# Side-chain replacements in a nanobody against the Microcin-D immunity protein

The target was the Microcin-D immunity protein from Enterobacteriaceae.

Target sequence: MSIKLIDLARQLVSSKISADDFENQFFKSWRDEGKSGQLAKDSKDIGDCAAEIFILADCYTPDSVRRESELDADGLRKEVKATLEKFHLL

Starting nanobody binder, numbered sequentially along the chain: EVQLVESGGGLVQPGGSLRLSCAASGFTISKYWMSWVRQAPGKGLEWIGRIYLSGRVSYNPSLKSLVTISRDNSKNTLYLQMNSLRAEDTATYYCARISLPYLEPDYWGQGTTVTVSS

The two are predicted to dock like this:
């Protein structure tokens, strides 16, 4: 897990990037770190935080018609902010 | 042992509909991204769509109006509903499991063949 994943989440929360851009960049960075094998460099807390944010990004949809369990951009931002606060990484 | 078994293919007339199934075993289907891919005779692979952990779906834009991907978690089965079939939809249809660390296919089914013929 890398500081890059947490930094992307911070950019989402501060509205420096859109939810669509966040989703694309987060999954790309997740894939890159998985392939590079850099998981062992992060603390458990950073890794756990990034994993929770993965699930939130998985639930995000830009569609105006969405399932009850899905998040719009505002919902994604709110939940990611709460997750960063929970892990003291805001 | 991870296995994916597609079924429901066959001969269908133009304008017809067909539902394909992908029965998964050895893992819980809702714990992975899953995808449908097809290969027409003599052609390369064409991505159809992907279903996420949450159940949301992303489609190939050129196929979005023709197909619906769903899953039934109680049966551990992925589905592909196809409507208004045309001759160009003749292909072998595969389901694939997507590895979460790599976000790439790690297991494929054997495929099921759909022939659309007048």
């Amino acid at each position: 897990m890398s500081i890059k994943l947490i930094d992307l989440a911070r950019q989402l929360v501060s509205s420096k990037i859109s939810a669509d851009d966040f989703e694309n960049q987060f999954f790309k960075s997740w894939r890159d770190e998985g392939k590079s094998g850099q998981l062992a460099k992060d603390s458990k807390d950073i890794g756990d935080c990034a994993a929770e944010i993965f699930i939130l990004a998985d639930c995000y949809t830009p569609d105006s018609v969405r399932r009850e369990s899905e998040l719009d951009a505002d919902g994604l931002r709110k939940e990611v902010k709460a997750t960063l606060e929970k892990f003291h990484l805001l | 042992e991870v296995q994916l078994v597609e079924s429901g293919g066959g001969l269908v007339q133009p304008g017809g509909s067909l539902r394909l199934s992908c029965a998964a075993s050895g893992f819980t289907i809702s714990k992975y991204w899953m995808s449908w891919v097809r290969q027409a005779p003599g052609k390369g692979l064409e991505w159809i769509g992907r279903i996420y952990l949450s159940g949301r779906v992303s489609y190939n834009p050129s196929l979005k109006s023709l197909v619906t991907i769903s899953r039934d978690n109680s049966k551990n089965t992925l589905y592909l509903q196809m409507n208004s079939l045309r001759a160009e939809d003749t292909a072998t249809y595969y389901c694939a499991r997507i590895s979460l660390p790599y976000l790439e296919p790690d297991y494929w089914g054997q495929g099921t063949t759909v022939t659309v013929s007048s």

All structures and outcomes here were predicted by computation, and none was tested experimentally.

## Round 1: S54->K and L100->Y

With the starting design as the first template, S54->K in CDR2 and L100->Y in CDR3 together lowered predicted affinity.

Binder S54 had hydrogen-bonded to both the side chain and backbone of target D58, while the backbone of binder L100 had bonded to target W30. The variant could not be placed reliably on the target. Lysine may have been too long for the serine's niche, but its effect could not be separated from the tyrosine's.

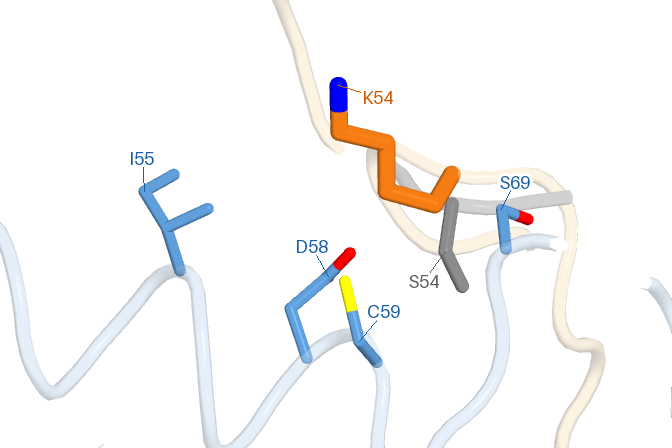
S54->K near target I55, D58, C59 and S69, with the old side chain gray, the new one orange and target residues blue. Dashes in these pictures mark polar contacts in a single prediction; only those that persist from model to model count as bonds in the text.

## Round 2: L53->N and R56->H

The binder carrying L53->N and R56->H, both in CDR2, was predicted to be far looser than the template.

Binder L53 had rested against target F54 and D58. Binder R56 had formed a salt bridge with target E23 and hydrogen bonds to the target backbone at D58 and Y60. No dependable complex emerged for the variant. Histidine, shorter and mostly neutral, probably could not do arginine's job, although losing the leucine may also have mattered.

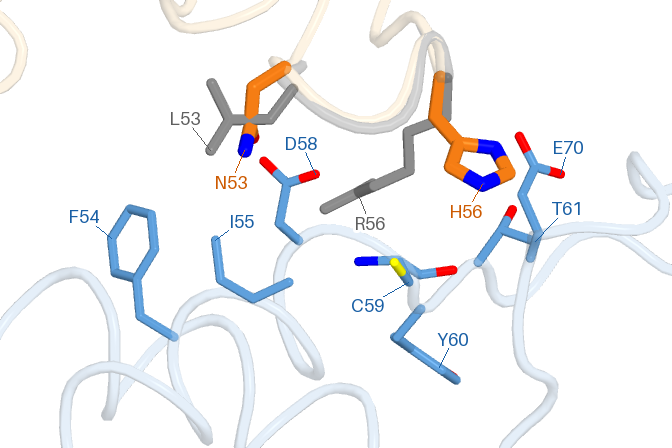
L53->N and R56->H overlaid on the template's pose, near target F54, D58, Y60 and E70.

## Round 3: Y52->V

The binding prediction for Y52->V in CDR2 was a large loss.

The binder's tyrosine had lain against target D58, and with valine the binding geometry became uncertain. A short, branched side chain presumably could not cover the surface that the ring had reached.

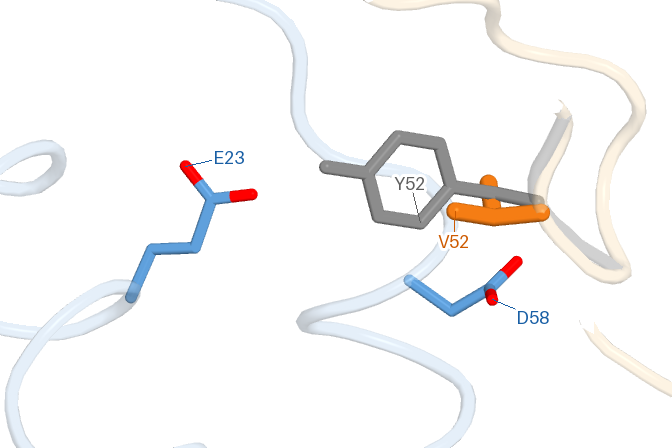
Y52->V overlaid on the template's pose, beside target E23 and D58.

## Round 4: W33->M

With W33->M in CDR1, modelled binding deteriorated sharply versus the template.

Binder W33 had touched target F27 and F54 while hydrogen-bonding to target D58. The variant had no trustworthy bound arrangement. Methionine is hydrophobic but lacks both a flat ring and an NH donor, which suggested that hydrophobicity alone was insufficient here.

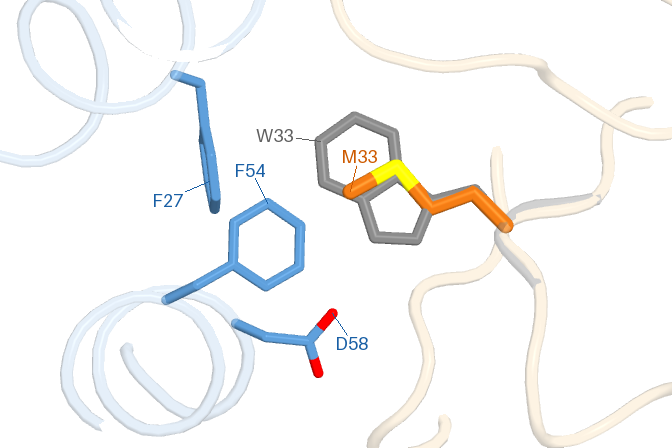
W33->M overlaid on the template's pose, with target F27, F54 and D58.

## Round 5: S99->N

The prediction for S99->N in CDR3 was that binding would probably be about unchanged.

Neither serine nor asparagine kept up a contact with the target, which plausibly explained the indifference to this polar exchange. The template retained S99.

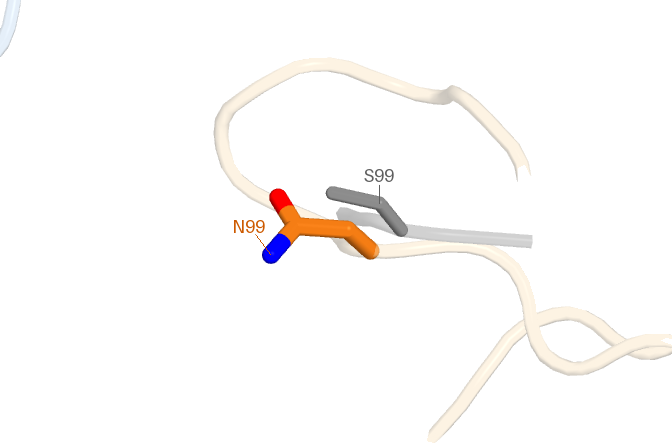
S99->N, with no target residue near enough to be drawn.

## Round 6: G55->W

Relative to the template, G55->W in CDR2 reduced computed affinity.

The backbone of binder G55 had hydrogen-bonded to target R67, and the variant's placement was unresolved. A backbone bond needs no particular side chain, but tryptophan may have crowded the loop or disfavored a turn that glycine adopts easily.

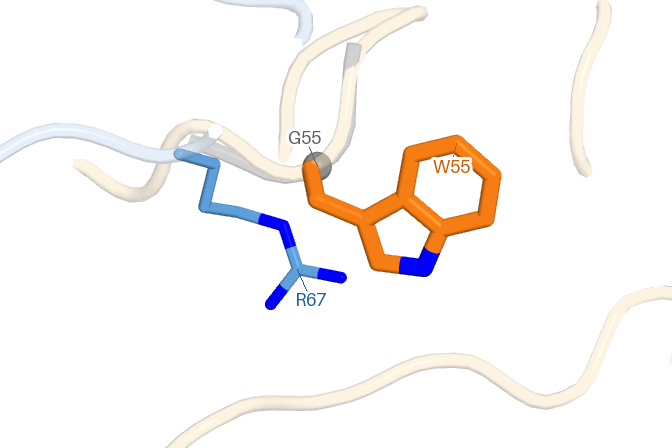
G55->W beside target R67.

## Round 7: W33->H

The CDR1 replacement W33->H was expected to leave the binder much looser than the template.

No reliable model showed whether histidine kept the tryptophan's contacts with target F27, F54 and D58. Histidine offers an aromatic ring and an NH donor, but on a smaller frame. Taken with methionine, it suggested that the site needed the size and reach of the whole indole.

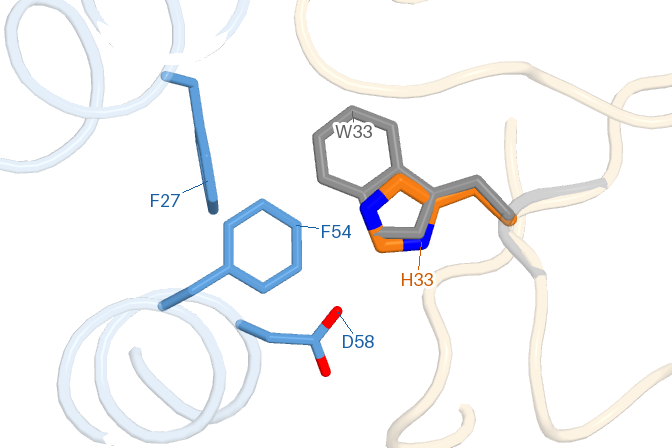
W33->H overlaid on the template's pose, near target F27, F54 and D58.

## Round 8: P101->I

For P101->I in CDR3, the predicted result was a gain in binding.

Binder P101 had only grazed target W30, R31 and G34, whereas isoleucine settled against G34. Glycine leaves an exposed patch on a helix, which a branched hydrophobic side chain may have covered well. Removing proline could also have relaxed the loop. Elsewhere, binder S54 gained a backbone hydrogen bond to target R67. This variant became the template.

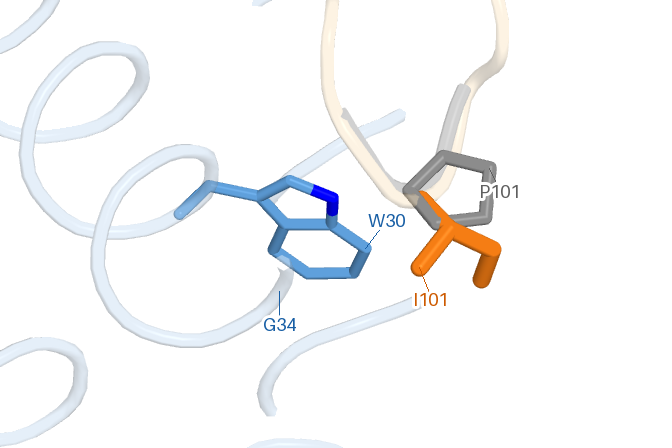
P101->I beside target W30 and G34.

## Round 9: S58->T and Y102->T

Modelled binding improved over the template with S58->T in CDR2 and Y102->T in CDR3.

Binder position 58 had no lasting target contact before or after. Binder Y102 had leaned on target G34 and K35, and the smaller threonine kept only K35. Binder E104 gained a salt bridge with target R31, although binder R50 also came near that arginine, a potentially repulsive pairing.

Trimming the ring may have let CDR3 settle into better charge pairing, but neither replacement was tried alone. Both were carried into the new template.

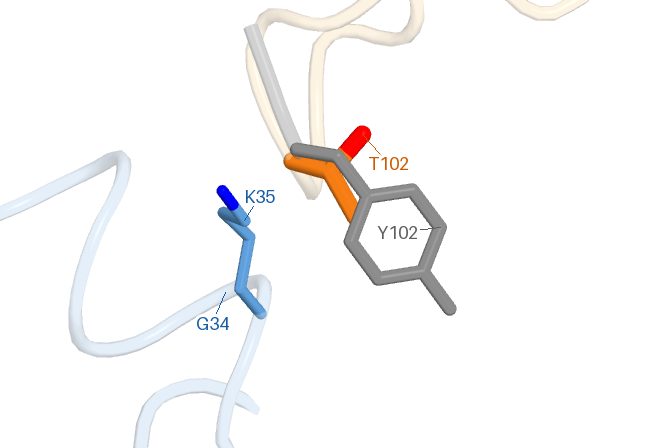
Y102->T beside target G34 and K35.

## Round 10: S54->L and T102->E

Making S54->L in CDR2 together with T102->E in CDR3 was predicted to compromise binding severely.

Binder L54 kept a backbone hydrogen bond to target D58 and still touched target C59. However, it lost the serine's side-chain bonds to D58, along with a backbone bond to target S69. Binder E102 lay against target K35 as threonine had, without forming a salt bridge. The missing hydroxyl seemed the likelier cause, though the paired change left that unproven.

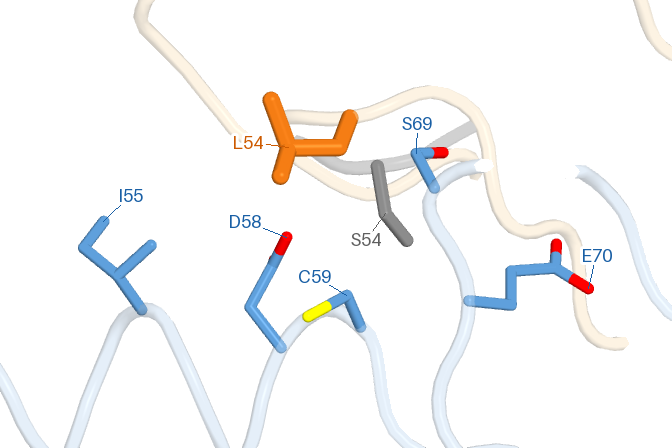
S54->L among target I55, D58, C59, S69 and E70.

## Round 11: G55->D and R56->I

Against the template as baseline, the CDR2 replacements G55->D and R56->I greatly lowered predicted affinity.

Binder G55 had bonded through its backbone to target R67, and binder R56 had engaged target E23 and the backbone of target Y60. The variant found no convincing fit. Isoleucine cannot supply arginine's charge or side-chain hydrogen bonds, and aspartate added negative charge near an acidic part of the target. Either could have contributed.

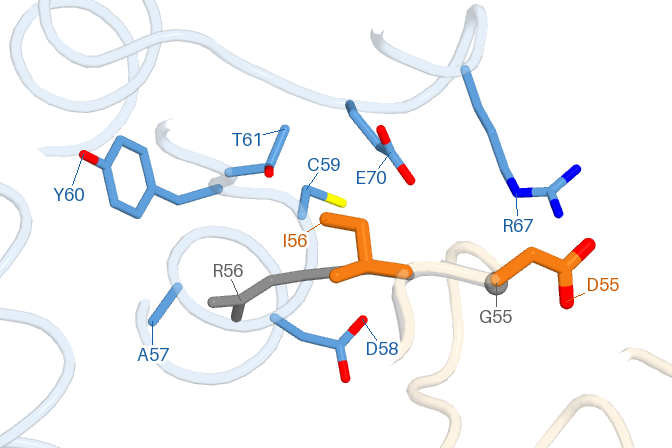
G55->D and R56->I overlaid on the template's pose, near target D58, Y60, R67 and E70.

## Round 12: W33->L and Y52->N

With W33->L in CDR1 and Y52->N in CDR2, the binder was computed to be far looser than the template.

Both original rings had contacted target D58, and the tryptophan had also met target F27 and F54. The new contacts could not be established. Each position had already fared poorly with smaller side chains, so the result was consistent with a need for both large aromatics.

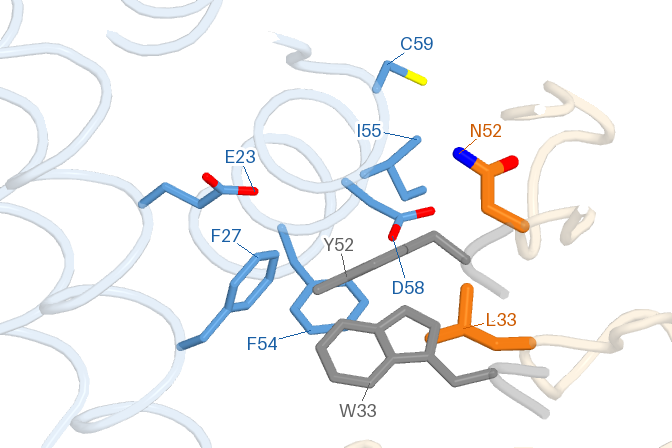
W33->L and Y52->N with target E23, F27, F54 and D58.

## Round 13: W33->L and S54->N

The binding forecast for W33->L in CDR1 combined with S54->N in CDR2 was a heavy loss.

Binder W33 and S54 had both hydrogen-bonded to target D58, and the variant's position on the target remained in doubt. Leucine has no side-chain donor, while asparagine holds its donor farther out than serine does. The bonding around D58 was probably disrupted, but each replacement's share was unknown.

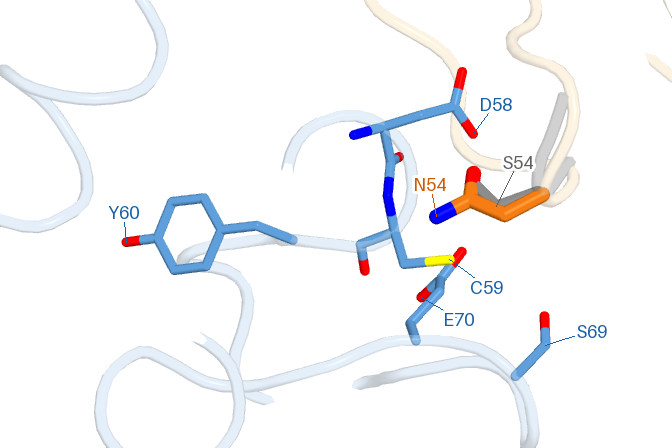
S54->N overlaid on the template's pose, near target D58, C59, Y60 and S69.

## Round 14: R56->K

With R56->K in CDR2, predicted binding improved over the template.

Lysine preserved the salt bridge with target E23. It gave up arginine's packing against target Y60, but hydrogen-bonded to the target backbone at A57, D58 and Y60, where the template's arginine had reached only Y60. Its compact ammonium group probably fitted these carbonyls, near the end of a helix, better than a broad guanidinium group did. K56 was carried into the template.

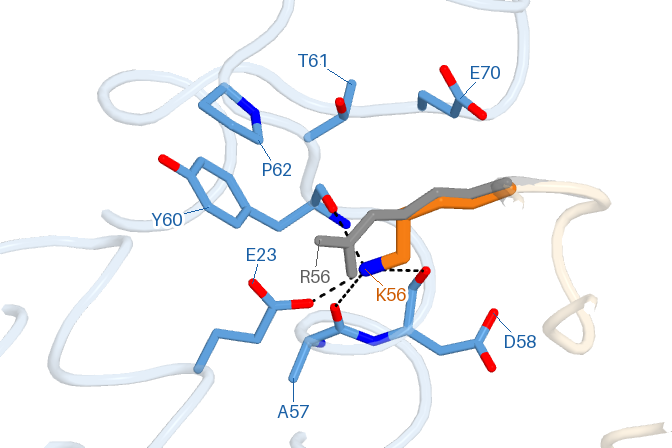
R56->K among target E23, A57, D58 and Y60.

## Round 15: L53->F

Introducing L53->F in CDR2 was expected to impair binding greatly.

Phenylalanine retained the leucine's packing and backbone hydrogen bond with target D58, and added contacts with target F54 and I55. Meanwhile, binder L100 lost its contact with target F54. The ring may have displaced CDR3, but the contacts did not readily explain so large a loss.

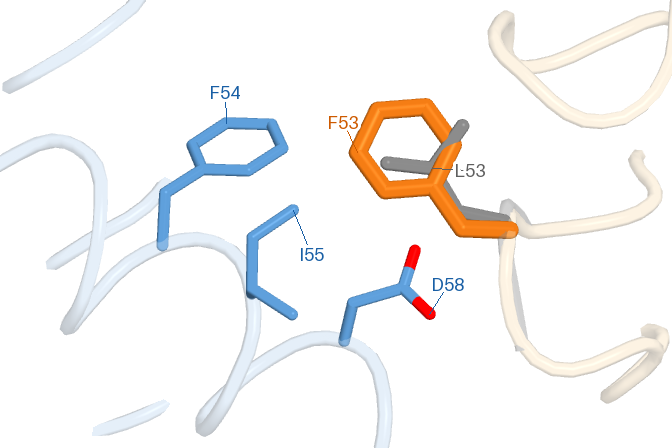
L53->F beside target F54, I55 and D58.

## Round 16: K56->L

Compared with the template, K56->L in CDR2 steeply lowered modelled affinity.

Binder K56 had linked target E23 with the target backbone at A57, D58 and Y60. The leucine variant yielded no credible complex. Because this replacement came alone, it gave the clearest indication that the site needed a positively charged hydrogen-bond donor.

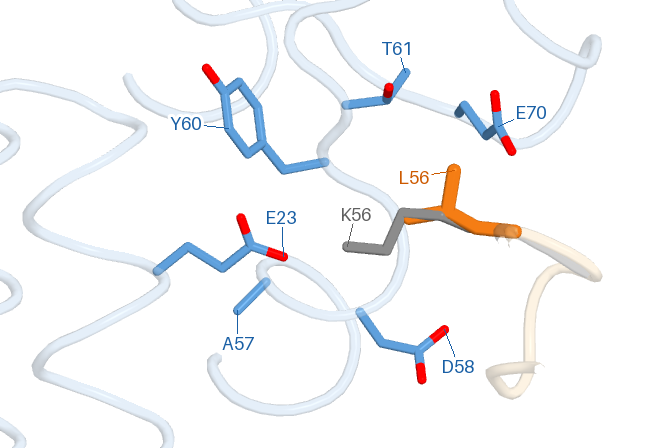
K56->L overlaid on the template's pose, with target E23, A57, D58 and Y60.

## Round 17: L100->I and L103->E

The binder with L100->I and L103->E, both in CDR3, was predicted to hold the target much more loosely than the template did.

Binder L100 had touched target F54 and made a backbone hydrogen bond to target W30. Binder L103 had nestled among target F27, W30, R31 and F54. How the variant would sit was unclear. Burying glutamate in this largely aromatic patch was probably costly despite the nearby arginine, though isoleucine's different branching may have contributed.

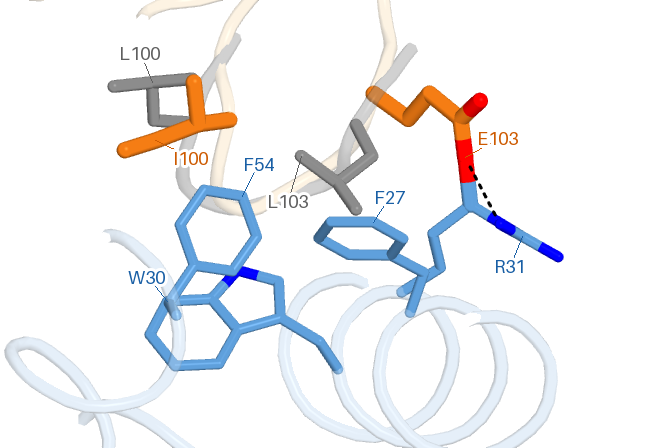
L100->I and L103->E near target F27, W30, R31 and F54.

## The design with R56->K, S58->T, P101->I and Y102->T

The best design of the series was the template from round 14, whose predicted binding was far better than that of the start. Its interface was modelled with confidence.

Final sequence: EVQLVESGGGLVQPGGSLRLSCAASGFTISKYWMSWVRQAPGKGLEWIGRIYLSGKVTYNPSLKSLVTISRDNSKNTLYLQMNSLRAEDTATYYCARISLITLEPDYWGQGTTVTVSS

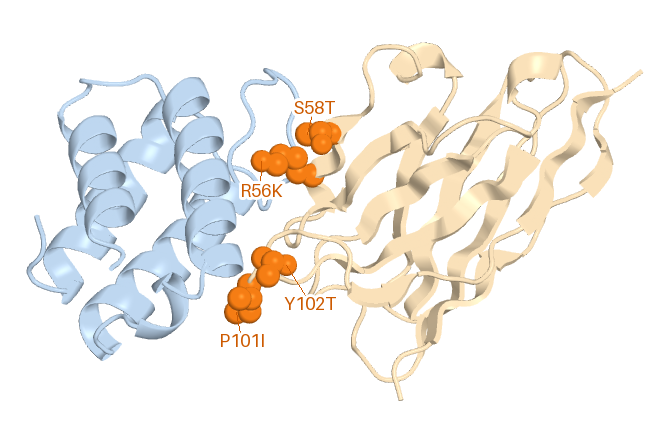
The whole final complex, with the target pale blue, the binder pale orange and the side chains that differ from the start as orange spheres.

## What this target wanted from a binder

The predictions favored a binder that surrounded target D58, using tryptophan at binder position 33, tyrosine at 52, leucine at 53 and a small hydroxyl side chain at 54. The case for S54 rested on its contacts and on paired replacements. At binder position 56 they favored a positive charge, lysine over arginine, to reach target E23 and the nearby backbone carbonyls.

In CDR3, the favored designs set binder L100 and L103 against the target's aromatic patch of F27, W30 and F54, which binder W33 also helped cover. They placed binder I101 over target G34 and paired the acidic binder E104 with target R31 and K35. Threonines at binder positions 58 and 102 were supported only as a pair, and position 99 tolerated asparagine.

The predictions argued against shrinking binder W33 or Y52, removing the charge at 56, or putting bulky rings at 53 or 55. More tentatively, they disfavored a larger side chain at 54 and a negative charge at 103.